# Fitting a nanobody to the helices of a TIGR02444 family protein

A tyrosine, flanked by nonpolar side chains, marked the modelled binding site on the TIGR02444 family protein from Asticcacaulis. Arginines, glutamates and a lysine lay across the same helical surface, and the binder was a 118-residue nanobody. All structures and binding effects described here were computed, and only experiments could confirm them.

Target sequence: MSDTAFWDWALTAYAGDGVPSLCLELQDIYGQNVPLVLFAVWAGVRGLALDEETAEAAVDISRAYADTVVVPLRSIRQRMRAVVGDMDEVHRDALRTRVKALEVEAERAQMEALAALVGDGSADPENTARDNLLTVARLWARVVPRNPLYAFCDALSERGFLRYNA

Starting nanobody: QVQLQESGGGLVQAGGSLRLSCAASGTISSDYEMGWYRQAPGKEREFVATILSGFSIDYADSVKGRFTISRDNAKNTVYLQMNSLKPEDTAVYYCAVEDVYGDAKTYWGQGTQVTVSS

This is the structural model for those sequences.
């Protein structure tokens, strides 16, 4: 069975003050993929600088899940919140609940596949996390939102989610 | 059964901030949706924000950019940070929880009053 260490870390990190707002900004304004951004930081926490091959694999995995499953399911979930003509409320609600479960499962699967790319390293976690964020962002989109990515990393660092290798 | 306890409501002047909290107790799976809804006098209850396990967050258009939902899974608690409050935000705010792997039953809190004065 898959290792849930990344998933559990990510949920705890996401609960930090200011982190959800920064993630939403990255996603909605700058078109970033939140699980991928969190993975880049988490790999840095493990001291692993993402080389080009690993970063490309992470981006490919994230794009496949986002485009094929996660974003489509999210859209369906969002559309089913309101009344859909000719669809009764009881069946709409029951189906919507199942769609929610599938969306969560797809996100977990993405994050488990990402976690499988990571071994341990000895690099400085804070600098490695910053470098990893830029590496994946360059591969993800043409425009790299450097300042929001750094603000996100700083927010996690201030709350102790980046272990410092002395 | 799931019991929900809201807190953090009150009276605030327009432009101000409040933080609502809702702690869930009882039998809850790790895969649940938590959210906030509100009801102003004479109006239907309306969606404000939801957070589905992980990072799937939805906001009503009227609160986007001003409100932030978050959760602490270790405490089974959902929060609503409300900034730049407007008189139109005045309502009773309800916490809601749905176990997405169980029945499609939604559990509701008792509500907490938020009043925004001009």
């Amino acid at each position: 069975m898959s290792d849930t260490a990344f998933w559990d870390w990510a949920l705890t990190a996401y609960a930090g003050d200011g982190v959800p707002s920064l993630c939403l900004e990255l996603q909605d304004i700058y078109g970033q993929n939140v699980p991928l951004v969190l993975f880049a930081v988490w790999a840095g926490v493990r001291g692993l600088a993402l080389d080009e091959e690993t970063a490309e694999a992470a981006v490919d995995i994230s794009r496949a899940y986002a485009d094929t499953v996660v974003v489509p399911l999210r859209s369906i979930r969002q559309r089913m919140r309101a009344v859909v003509g000719d669809m009764d409320e009881v069946h709409r609600d029951a189906l919507r609940t199942r769609v929610k479960a599938l969306e969560v499962e797809a996100e977990r699967a993405q994050m488990e596949a990402l976690a499988a790319l990571v071994g341990d390293g000895s690099a400085d976690p804070e600098n490695t996390a910053r470098d990893n964020l830029l590496t994946v962002a360059r591969l993800w989109a043409r425009v790299v939102p450097r300042n929001p990515l750094y603000a996100f990393c700083d927010a996690l660092s201030e709350r102790g989610f980046l272990r410092y290798n002395a | 059964q799931v019991q929900l306890q809201e807190s953090g409501g009150g009276l605030v002047q327009a432009g101000g901030s409040l933080r609502l909290s809702c702690a869930a107790s009882g039998t809850i799976s790790s895969d649940y949706e938590m959210g906030w809804y509100r009801q102003a006098p004479g109006k239907e209850r309306e969606f404000v924000a939801t957070i589905l396990s992980g990072f799937s967050i939805d906001y009503a258009d009227s609160v986007k950019g001003r409100f932030t939902i978050s959760r602490d899974n270790a405490k089974n608690t959902v929060y609503l940070q409300m900034n730049s409050l407007k008189p139109e935000d005045t309502a009773v705010y309800y916490c809601a929880v749905e176990d997405v792997y169980g029945d499609a039953k939604t559990y509701w809190g008792q509500g907490t009053q938020v009043t925004v004065s001009s």

Residues were numbered sequentially along each chain, not by an antibody scheme, making that target tyrosine Y14. Every mutation was made in the nanobody, and each mutant was compared with the parent sequence, meaning the best design up to that point.

## CDR2 against the target helices

The L52→F mutation was predicted to hurt binding severely. In the parent sequence, this CDR2 leucine rested against target K100, E103 and V104, a reminder that even charged residues offer hydrocarbon stems to pack against. The mutant could not be placed on the target with confidence, perhaps because a broad, rigid ring needed more room than the leucine had occupied.

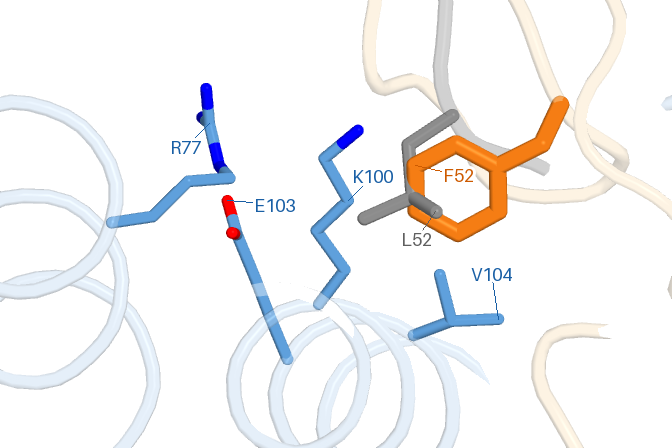
L52→F, with the old side chain in gray, the new one in orange, and target R77, K100, E103 and V104 in blue. These views use one predicted model apiece and draw its polar contacts as dashes; some don't hold up in repeat predictions, and the text doesn't count them.

Bearing F55→M, the nanobody bound with essentially unchanged predicted strength, and the mutation was not kept. F55 had nestled among target A10, L11, Y14, V34, L38 and M111. Methionine still reached A10, Y14, L38 and M111 and added a backbone hydrogen bond to Y14, although the salt bridge from binder R19 to target D17 was among the losses elsewhere. A flexible hydrophobic chain apparently could stand in for the ring.

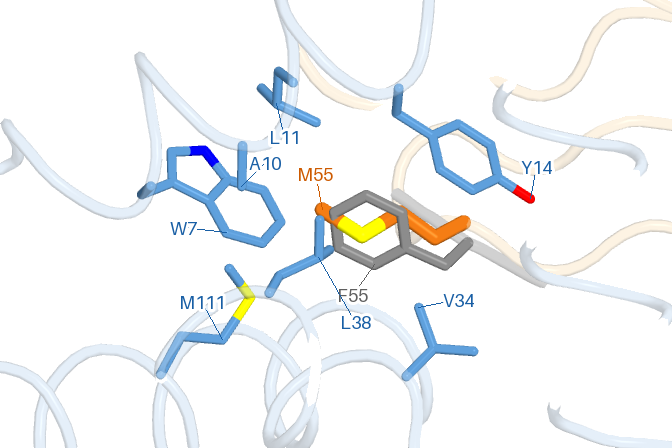
F55→M among target A10, L11, Y14, V34, L38 and M111.

Carrying T50→Y, the nanobody formed a far weaker predicted interaction than the parent sequence. The small CDR2 threonine had hydrogen-bonded to target R81, whereas the mutant yielded no reliable complex. Tyrosine also has a hydroxyl, but holds it at the far end of a ring that was probably too bulky here.

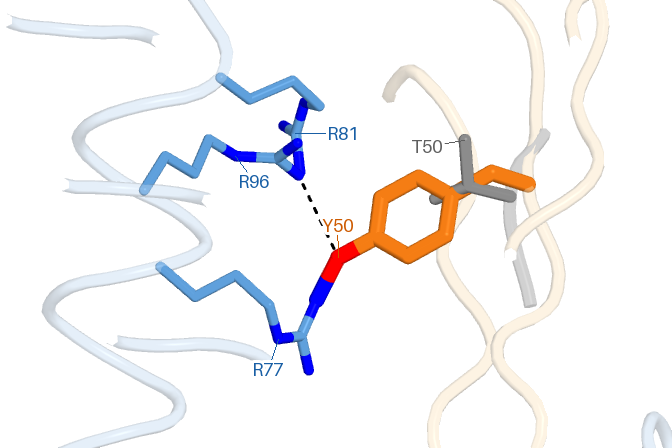
T50→Y beside target R77, R81 and R96.

The F55→N mutant fell far short of the parent sequence in computed binding. The nanobody adopted a different pose, in which N55 lay against target D28 and hydrogen-bonded to its backbone. A short polar amide was presumably a poor match for the nonpolar pocket that had accepted phenylalanine and methionine.

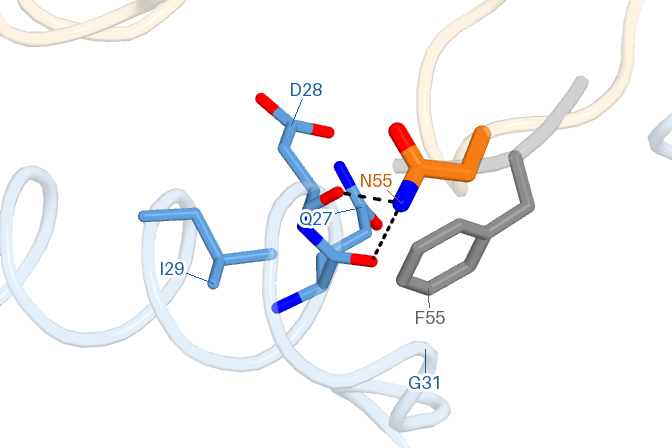
F55→N near target Q27, D28, I29 and G31, with the old binder laid onto the new pose.

## The surface around target K100

The V100→I mutant was predicted to bind more tightly and became the parent sequence. Both valine and isoleucine at this CDR3 position packed against target K100 and A101, so the extra carbon may simply have filled the space better. Elsewhere, binder F55 gained a backbone hydrogen bond to target Y14, and binder I57 reached target P20. Binder L52, S56 and T68 lost their respective contacts with target E103, E107 and S21, so the gain could not be traced to any one contact.

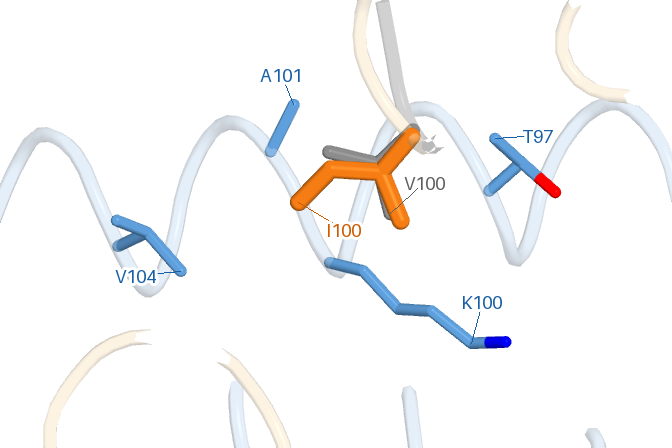
V100→I against target T97, K100, A101 and V104.

The L52→W mutation sharply reduced predicted binding. In the new parent sequence, the leucine sat among target R77, K100 and V104, but with tryptophan no dependable arrangement emerged. Together with the phenylalanine mutant, this suggested a space suited to an aliphatic side chain and too tight for aromatic rings.

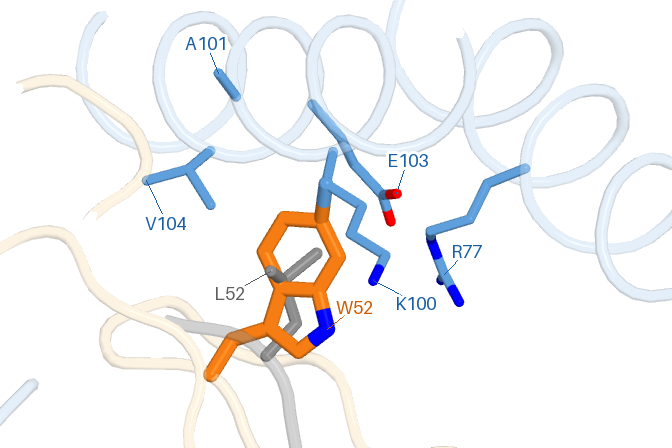
L52→W among target R77, K100, E103 and V104.

Bearing E33→Q in CDR1, the nanobody was expected to bind much less strongly. E33 had both leaned on target K100 and formed a salt bridge with it, and the mutant's position on the target was uncertain. Glutamine keeps nearly the shape of glutamate while dropping its charge, so the missing attraction to the lysine was the likeliest cause.

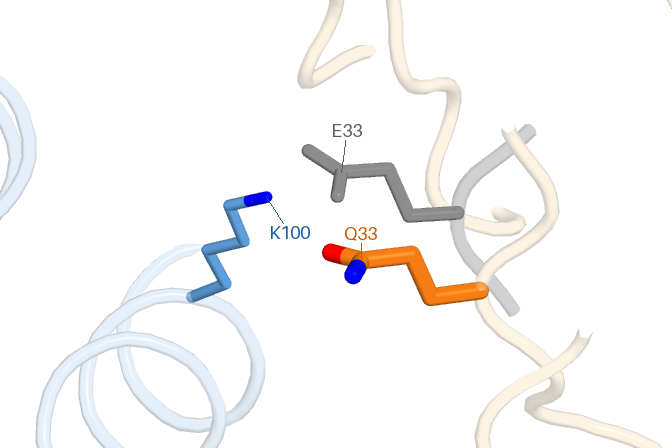
E33→Q beside target K100.

## The CDR2 turn and the basic patch

Carrying G54→S, the nanobody roughly matched the parent sequence in predicted affinity, and glycine stayed. G54 had only grazed target W7, L11, Y14 and E107, whereas serine settled against target V104 and E107. There seemed to be room for a side chain, although the new packing brought no clear benefit.

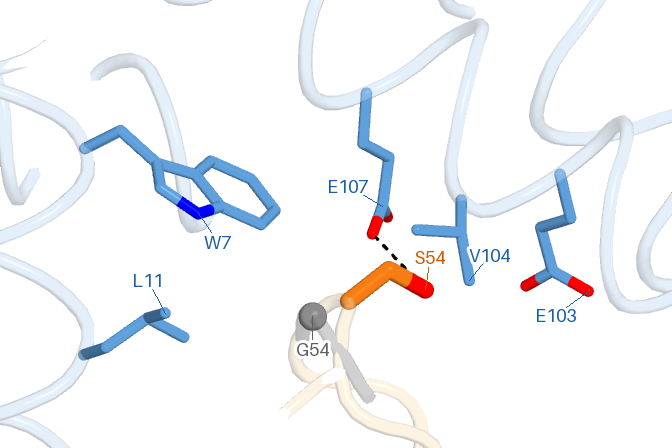
G54→S near target W7, L11, V104 and E107.

The D58→V mutant greatly underperformed the parent sequence in modelled binding. This CDR2 aspartate had formed salt bridges with target R77 and R81 and a hydrogen bond with Q78. Valine's side chain can make neither kind of bond, which probably explained why no trustworthy complex was found.

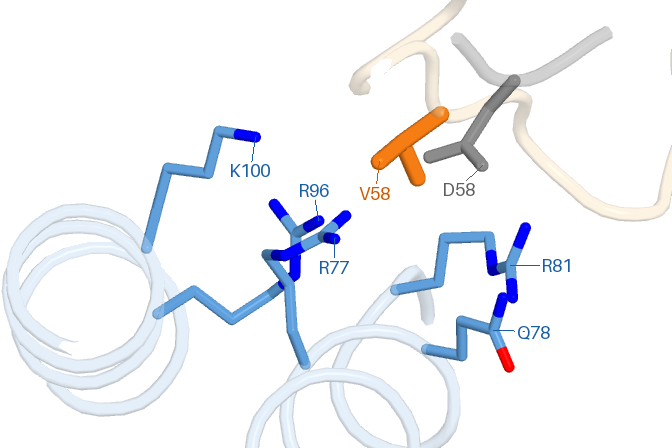
D58→V facing target R77, Q78 and R81.

The I100→E mutant, in CDR3, was predicted to bind far less tightly than the parent sequence. Isoleucine's packing against target K100 and A101 gave way to a glancing contact with T97, and binder E98 lost its hold on that threonine. Binder E33 gained salt bridges to target R77, R81 and R96, but these evidently did not compensate. Despite the nearby lysine, position 100 appeared to need a nonpolar surface more than a negative charge.

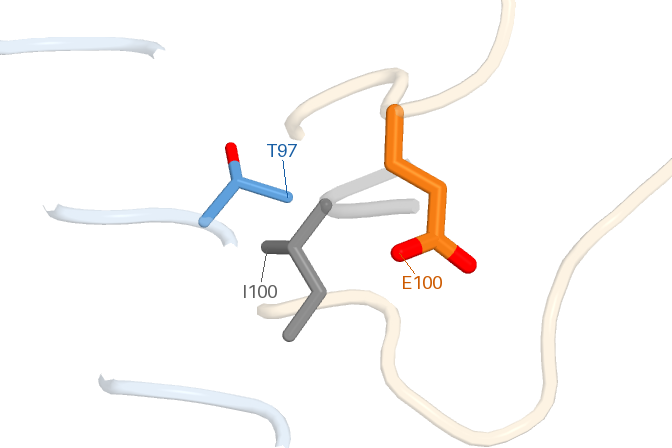
I100→E near target T97, with the old binder laid onto the new pose.

The T50→I mutation in CDR2 badly hurt computed binding. T50 only brushed target R81 in this parent sequence, and isoleucine found no consistent partner. Meanwhile, binder L52 lost its packing against target K100 and V104, as did binder E98 against target T97. As with tyrosine, a larger, more hydrophobic residue may have disturbed how neighbouring side chains met the target.

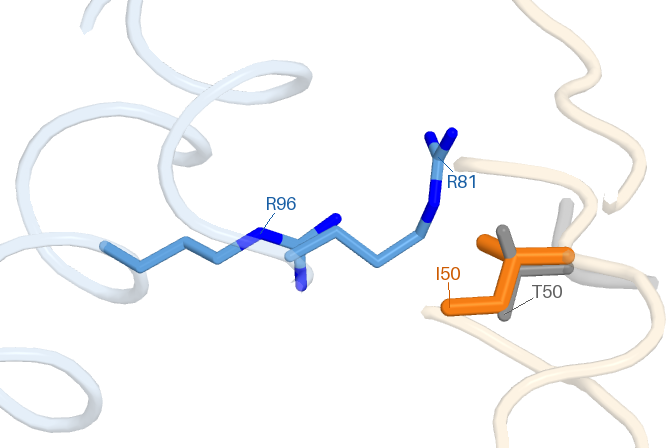
T50→I near target R81 and R96.

## The pocket at target Y14

Bearing F55→R, the nanobody was expected to bind far more weakly. The parent's ring was surrounded by target W7, A10, L11, Y14, V34, L38 and M111, while its backbone hydrogen-bonded to Y14 and E107. The mutant had no convincing placement, plausibly because burying a charge among nonpolar residues is costly.

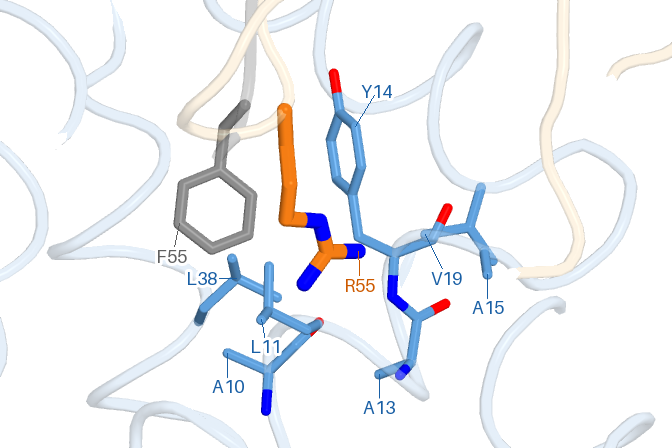
F55→R near target A10, L11, Y14 and L38, with the mutant laid onto the earlier design's pose.

## Target arginines R77 and R81

Carrying D58→G, the nanobody made a much weaker predicted interaction than the parent sequence. Glycine removed the side chain that had linked CDR2 to target R77, Q78 and R81, and the binding geometry was left unresolved. Because glycine adds no bulk, the lost carboxylate accounted for both this and the valine result better than crowding did.

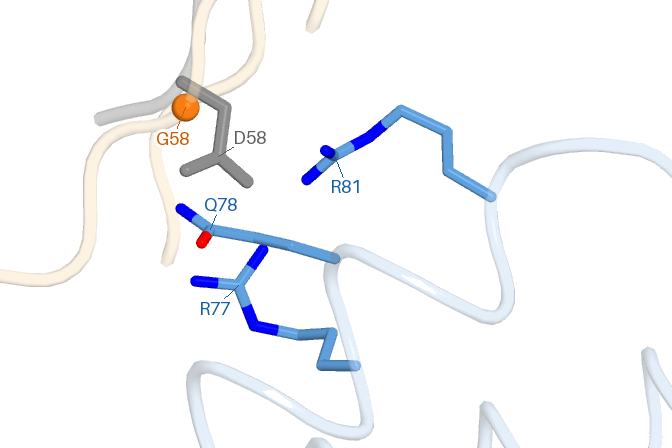
D58→G opposite target R77, Q78 and R81.

The D58→F mutant trailed far behind the parent sequence in computed binding and could not be reliably positioned. Aromatic rings can stack against arginine, but that possibility apparently did not replace aspartate's salt bridges to target R77 and R81 or its hydrogen bond to Q78.

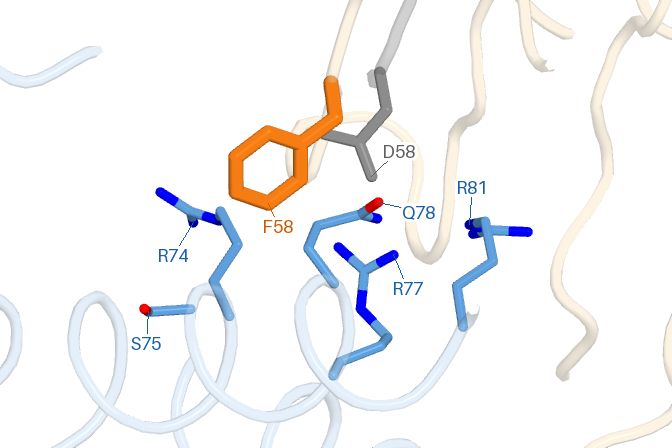
D58→F beside target R74, R77, Q78 and R81.

## The rim of the Y14 pocket

The G54→Y mutant was predicted to bind about as tightly as the parent sequence and was not carried forward. Where glycine had made only faint contact, tyrosine packed against target L11 and Y14, with a backbone hydrogen bond to Y14. Binder S53, F55 and S56 gained contacts with target E107, but F55 lost target W7, A10 and L11. The gains and losses may have cancelled.

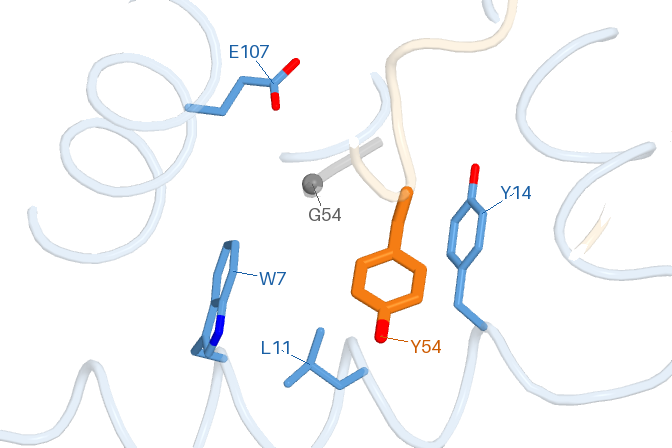
G54→Y among target W7, L11, Y14 and E107.

The I57→Q mutation was roughly neutral for predicted binding, so isoleucine remained. It had lain against target Y14, P20 and L24. Glutamine kept the L24 contact and hydrogen-bonded to Y14 and the backbone of P20, suggesting that polar bonds could replace some nonpolar packing on this rim.

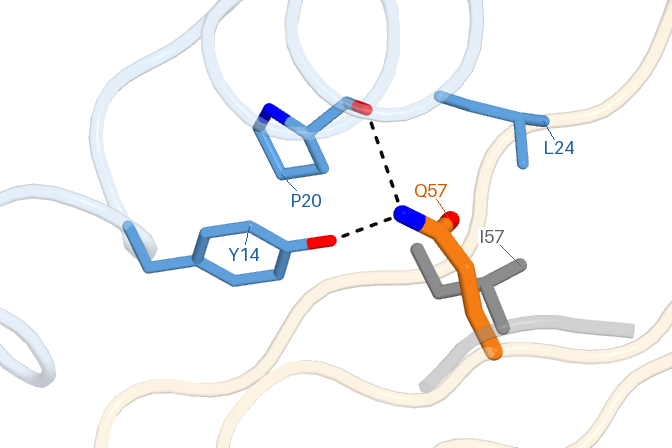
I57→Q beside target Y14, P20 and L24.

## CDR3 beside target E105

Bearing Y101→R, the nanobody was predicted to bind more strongly than the parent sequence, and the mutation was kept. The tyrosine had rested on target A101 and hydrogen-bonded to its backbone, whereas arginine merely skimmed target E105. Attraction between opposite charges may have contributed, but the contacts alone did not explain the improvement.

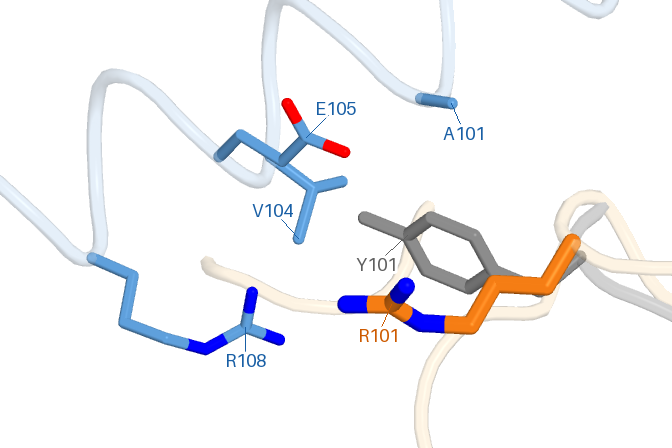
Y101→R near target A101, V104, E105 and R108.

## The interface as a whole

The best design carried V100→I/Y101→R, both in CDR3. Its predicted binding was far better than that of the starting nanobody, and its interface was modelled with confidence.

Final nanobody: QVQLQESGGGLVQAGGSLRLSCAASGTISSDYEMGWYRQAPGKEREFVATILSGFSIDYADSVKGRFTISRDNAKNTVYLQMNSLKPEDTAVYYCAVEDIRGDAKTYWGQGTQVTVSS

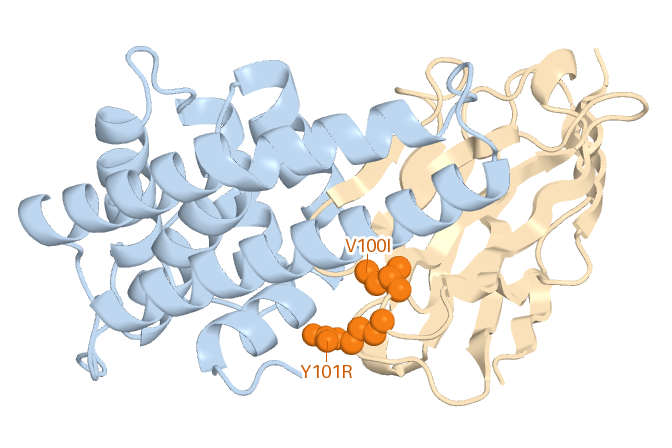
The final complex, with the target in pale blue, the binder in pale orange and the V100→I/Y101→R side chains as orange spheres.

The predictions favored a binder that combined hydrophobic packing with well-placed acidic groups. Binder position 55 needed a sizeable nonpolar side chain, phenylalanine or methionine, in the pocket at target Y14. Aspartate was preferred at binder position 58, facing target R77 and R81, and glutamate at position 33, facing target K100. In CDR3, isoleucine did best at position 100 and arginine beat tyrosine at 101. Positions 54 and 57 tolerated the replacements tried, without clear gain.

The predictions argued against removing either of those acidic charges, putting asparagine or arginine at binder position 55, or placing glutamate at 100. They also disfavored added bulk at positions 50 and 52, where the modelled target preferred a small threonine and an aliphatic leucine.